Designing a nanobody against a DUF4426 protein

The target is a DUF4426 domain-containing protein from Betaproteobacteria.

Target sequence: MPRLISRSLALLALFALATSAPAAGNLAPQTSSQSSVTVKVTPQSLAGAEWAFELVFDTHTQDLKDEPLNSAVLVVDGGAPSAATDWKGDAPGGHHRKGVLRFKAPPGSAANVELRLKRPAESAPRVFRWQLR

Starting nanobody, numbered sequentially rather than by an antibody scheme: QVQLQESGGGLVQAGGSLRLSCAVSGITFSLYLVYWYRQAPGKQRELVAIINLNGRTSYADSAKGRFTISRDNTKNTVYLQMDNLKPEDTAVYYCNALGFRGEYWGQGTQVTVSS

Modelled complex:
Amino acid sequence: MPRLISRSLALLALFALATSAPAAGNLAPQTSSQSSVTVKVTPQSLAGAEWAFELVFDTHTQDLKDEPLNSAVLVVDGGAPSAATDWKGDAPGGHHRKGVLRFKAPPGSAANVELRLKRPAESAPRVFRWQLR
Amino acid sequence: QVQLQESGGGLVQAGGSLRLSCAVSGITFSLYLVYWYRQAPGKQRELVAIINLNGRTSYADSAKGRFTISRDNTKNTVYLQMDNLKPEDTAVYYCNALGFRGEYWGQGTQVTVSS
Repeated sequence: MPRLISRSLALLALFALATSAPAAGNLAPQTSSQSSVTVKVTPQSLAGAEWAFELVFDTHTQDLKDEPLNSAVLVVDGGAPSAATDWKGDAPGGHHRKGVLRFKAPPGSAANVELRLKRPAESAPRVFRWQLR
Repeated sequence: QVQLQESGGGLVQAGGSLRLSCAVSGITFSLYLVYWYRQAPGKQRELVAIINLNGRTSYADSAKGRFTISRDNTKNTVYLQMDNLKPEDTAVYYCNALGFRGEYWGQGTQVTVSS
């Protein structure tokens, strides 16, 4: 059954992508592509009193009307979610938007960081994860 | 168990007003973003309004200037005040909560705006 062996090898290749070193060893960018919109989130500072994340939205087909200040939450180590405190970026509209979203740093050290972003046209949130230790 | 229950829908004349409520139980309500969505027959579900953990709000273009979302964390309730209603606002309205342990949806309340 050579075709079954080939399908098994393809599944192993998919698992290899799932087993690539987690971005969370460091602050590597996390990317979500769905519904013709790509969102890339890059932690810029996860130290000090404020945490900062760069958000980049790209699409060929939609008018990007997101308001990230009001549509994102931060969850650290399964703790209470935090609202964003500041957004400095491109105005709503267009096919490419970039900005920096800020949160008050949670108390204590952090191991697992999760940013959840609800896009206006999407009924499920996009989730971006980093493991810092 | 988590429950979101919408109420306050009904039949109203164009130009009239309605106030929808979403009562939330089974979670620590103050830790959740709350959304109002609506779905008209034959159309996709669309976002109407967002209220953040700290009370900041956002609105879809179709709702701006006419609808106001608010929350009362002591009553675990989110409201949607809908003013100057139009026939095109006719839809089932859903509340949706997003937070620490996931996402929850209500069953919806019907709003019908007569011309």

All structures and binding outcomes here are computed predictions, untested by experiment.

Following N52R in CDR2, the nanobody is predicted to bind less tightly than the starting design. N52 hydrogen-bonds to the backbone of target L69 and rests against N70. The mutant cannot be placed reliably, but arginine may be too long for such a close contact. The starting sequence remains the working design.

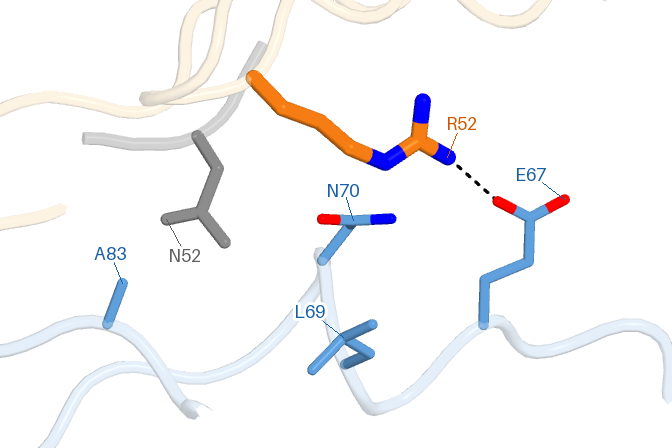
N52R, with the old side chain in gray, the new one in orange and target E67, L69, N70 and A83 in blue. The close-ups each come from a single predicted structure, whose polar contacts are dashed; a bond that most other predictions lack is treated as absent in the text.

Combining L31F, N52H and R56L destabilizes the modelled complex. L31, in CDR1, only grazes target A80 and P81, whereas R56, in CDR2, hydrogen-bonds to target N70 and the backbones of L69 and A84. A leucine side chain cannot make those bonds, though with three swaps and an uncertain pose the blame cannot be assigned.

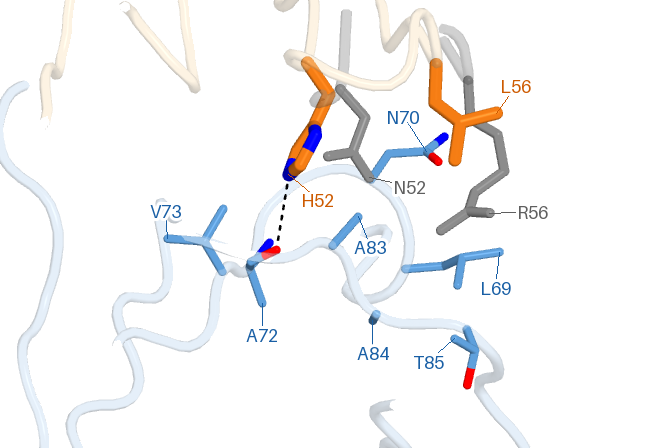
N52H and R56L beside target L69, N70, A83 and A84.

For the CDR3 mutant N96Q, G99T and R101Y, predicted affinity declines. N96 hydrogen-bonds to target K118, the G99 backbone bonds to target R116, and R101 just brushes R116. The new contacts are unresolved; perhaps glutamine overshoots, or threonine restricts a loop shape that glycine allows.

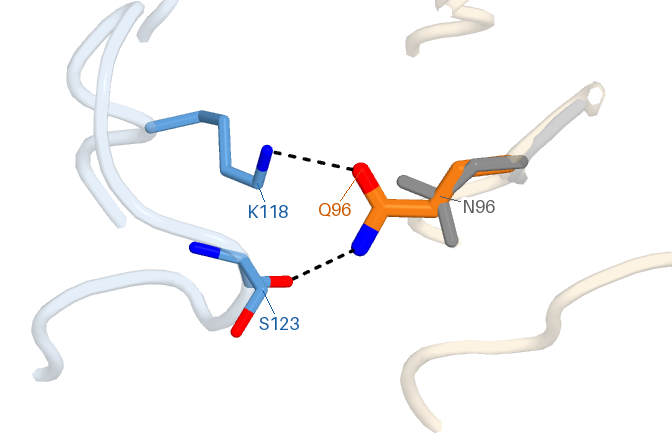
N96Q with target K118 and S123.

In the N96K mutant, the computed interaction is weakened. No dependable pose emerges, but the swap replaces a hydrogen-bond partner of target K118 with another positive charge, so repulsion is plausible.

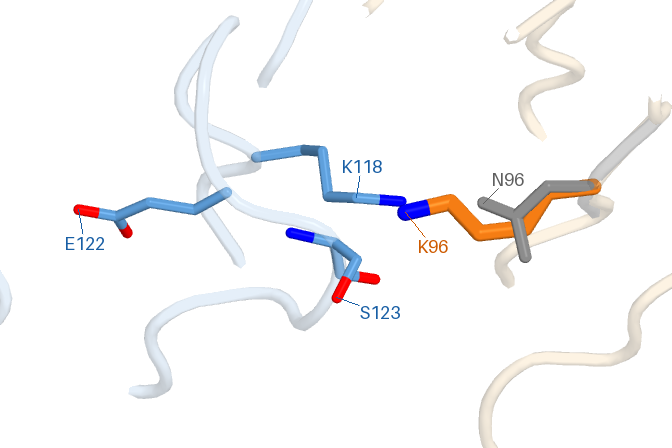
N96K near target K118, E122 and S123.

With E103R in CDR3, the nanobody is expected to bind less tightly. E103 forms a salt bridge with target K118. Where the arginine settles is unclear, but reversing the charge presumably turns attraction into repulsion.

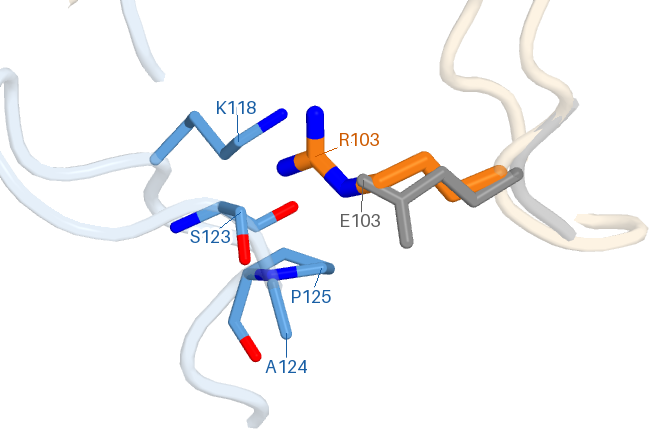
E103R alongside target K118, S123, A124 and P125.

The outcome of L31M, R56K and S58D is a less stable predicted complex, with no trustworthy geometry. Lysine keeps the charge of R56 but lacks its branched array of hydrogen-bond donors. S58, in CDR2, bonds to target E67 and N70, so aspartate would put one acid beside another. Either could matter, as could the change at the peripheral L31.

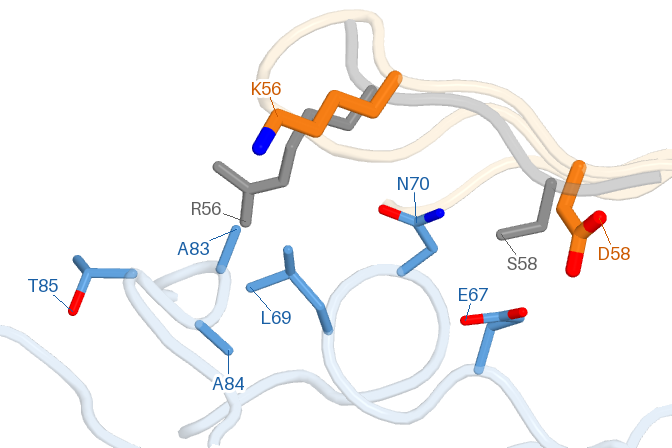
R56K and S58D with target E67, L69, N70 and A84.

For L33K, L98I and E103D together, computed affinity falls. L33, in CDR1, lies against target S71 and V73, and L98, in CDR3, against target P125, while E103 pairs with target K118. Burying a lysine next to V73 looks costly, but the mutant's placement is too uncertain to confirm that.

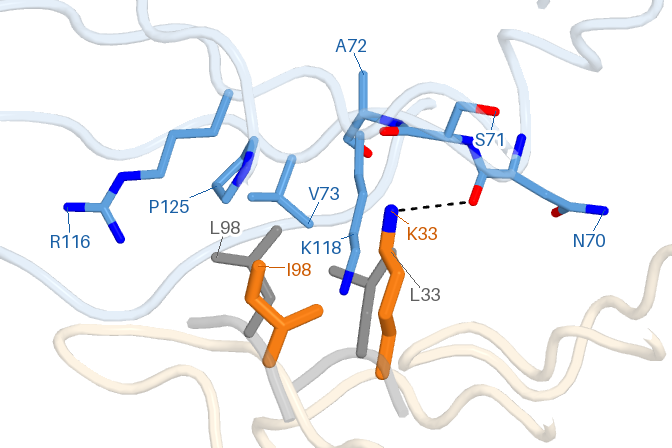
L33K and L98I among target S71, V73, K118 and P125.

In the mutant carrying I50Y, L53I and G102S, the modelled interaction is weaker. I50 in CDR2 skims target N70 and S71, and G102 in CDR3 hardly reaches target R116. L53, in CDR2, nestles against the target loop from P81 to A83. Altered branching or added bulk might spoil the fit, but there is no firm pose to explain the result.

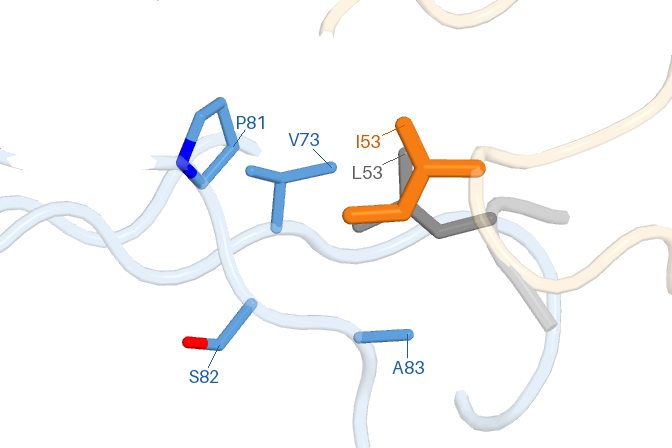
L53I beside target V73, P81, S82 and A83.

Following L98F, the nanobody is predicted to bind far more tightly. Where leucine meets only target P125, phenylalanine also reaches V73, R116, L117 and K118 on the target's strands. The broad ring probably covers nonpolar surface, including the hydrocarbon stems of the basic residues, that leucine leaves open. Neighbouring contacts shift, and binder Y37 gives up its hydrogen bond to K118. This mutant becomes the working design.

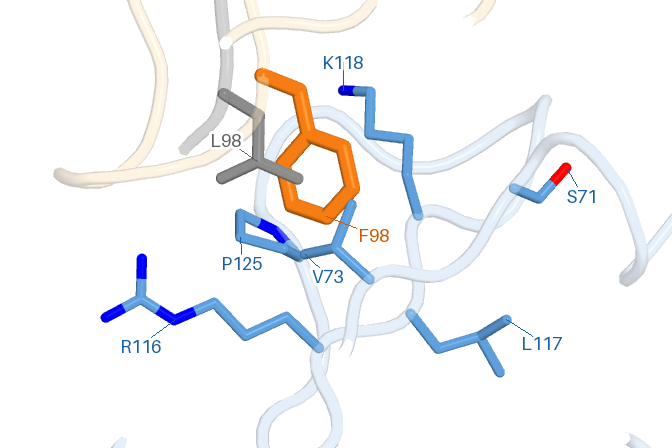
L98F with target V73, R116, L117, K118 and P125.

Adding N52W greatly destabilizes the predicted complex. In the working design, N52 hydrogen-bonds to target N70 and the L69 backbone. The tryptophan mutant finds no convincing placement. As with arginine, a large side chain seems a poor substitute for a compact amide here.

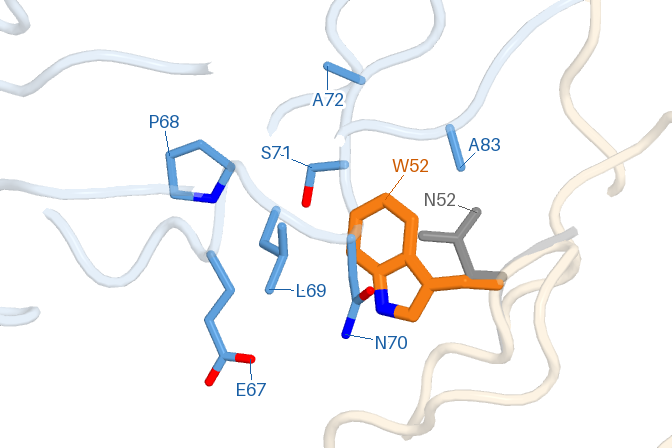
N52W by the target stretch from E67 to A72, and A83.

For Y35T, S58D and N96D, predicted affinity drops sharply. Around target K118 the changes look reasonable: T35, in CDR1, trades the tyrosine's packing for a hydrogen bond, and D96 makes a salt bridge where N96 has only a glancing contact. D58, however, loses the serine's bonds to target E67 and N70, and binder N52 loses its bonds to the same loop. Repulsion from E67 may be loosening CDR2, although the missing Y35 ring could also contribute.

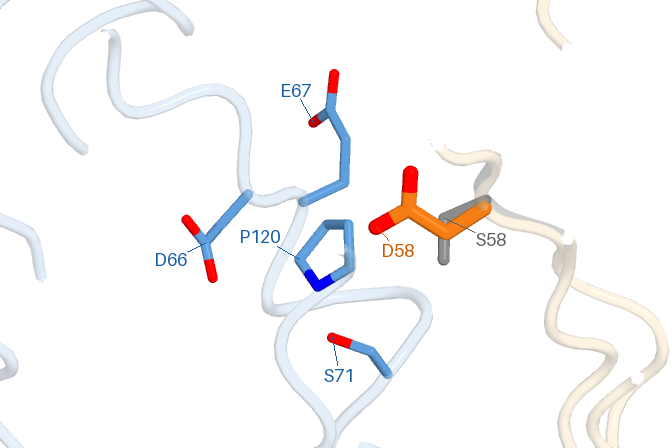
S58D near target D66, E67, S71 and P120.

In the L31Y mutant, the computed interaction is strengthened. Leucine by now rests on target P81, and tyrosine covers both A80 and P81, consistent with the way aromatic rings favor proline. Nearby, binder L53 takes over target V73 from F98, and F100 in CDR3 moves from target G79 and A80 onto V75. Y31 joins F98 in the working design.

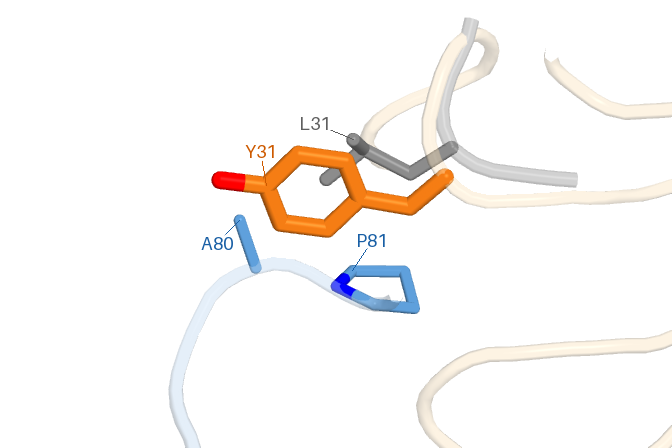
L31Y beside target A80 and P81.

Following S58T, R101S and E103D, the nanobody is expected to bind more tightly. T58 exchanges the serine's hydrogen bond to target E67 for packing against it and a bond to N70. S101, like the arginine, scarcely meets target R116. D103 keeps the salt bridge to target K118 and the contact with P125, but no longer lies against the lysine. Binder N96 gains a hydrogen bond to K118, and Y35 to its backbone, suggesting a better fit there. No single swap can be credited, and all three are carried forward.

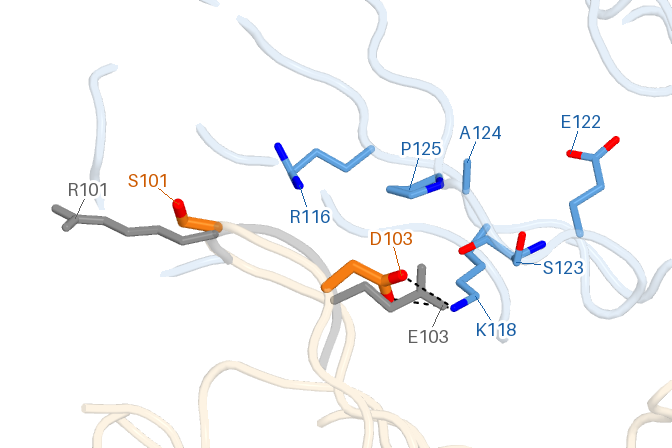
E103D and R101S with target R116, K118 and P125.

The reversion Y31L strongly destabilizes the modelled complex. Leucine keeps target P81 but loses A80, while binder F100 leaves target V75 and Y35 loses its bond to the K118 backbone. The tyrosine may therefore help seat other parts of the interface, and it stays.

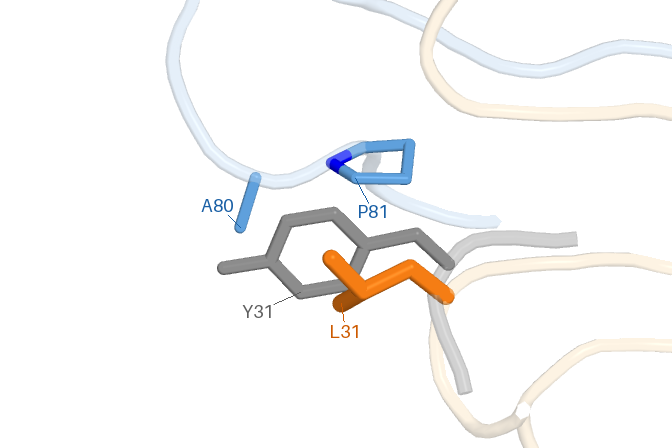
Y31L beside target A80 and P81.

For F100Y, predicted affinity holds about steady. Both rings sit against target V75, G78 and P81, and tyrosine adds a hydrogen bond to the G78 backbone. That bond may only repay the cost of taking the hydroxyl out of water. The working design keeps F100.

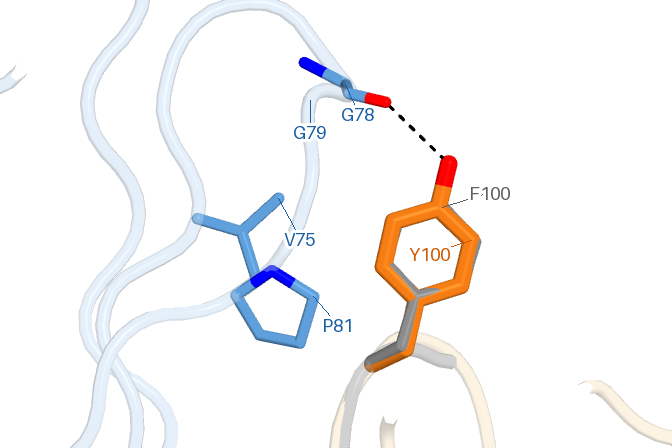
F100Y with target V75, G78, G79 and P81.

The best design overall carries L31Y, S58T, L98F, R101S and E103D. Its interface is modelled with confidence, and it is predicted to bind far better than the starting nanobody.

Final sequence: QVQLQESGGGLVQAGGSLRLSCAVSGITFSYYLVYWYRQAPGKQRELVAIINLNGRTTYADSAKGRFTISRDNTKNTVYLQMDNLKPEDTAVYYCNAFGFSGDYWGQGTQVTVSS

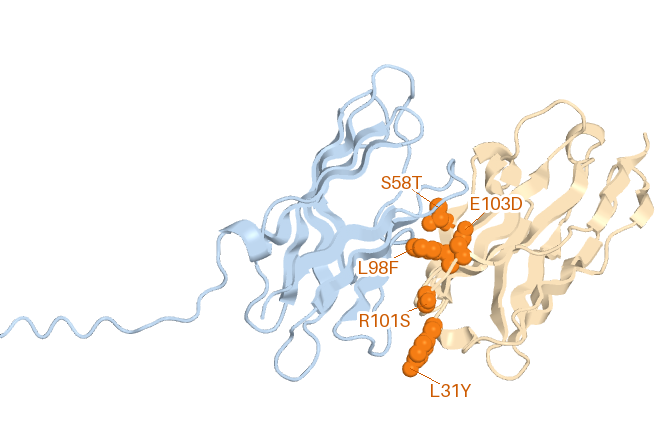
The final complex, with the target in pale blue, the nanobody in pale orange and the side chains that differ from the start as orange spheres.

The predictions favor aromatic rings at binder positions 98 and 31, the gains that single swaps isolate: phenylalanine across target R116, L117, K118 and P125, and tyrosine over target A80 and P81. Binder L33 and L53 add nonpolar packing around target V73, and position 100 takes phenylalanine or tyrosine about equally well. From the framework, Y37 and L47 meet target P120, and W105 meets S123.

They also favor surrounding target K118 with an acid at binder position 103, asparagine at 96 and tyrosine at 35. Along the target loop from E67 to N70, the preferred set is a compact asparagine at 52, arginine at 56 and a small, neutral hydroxyl side chain at 58. The clearest things to avoid are positive charge at 96 or 103, bulk at 52 and a return to leucine at 31. Aspartate at 58, lysine at 33 and replacements for R56 also look unfavorable, though each appears only alongside other swaps.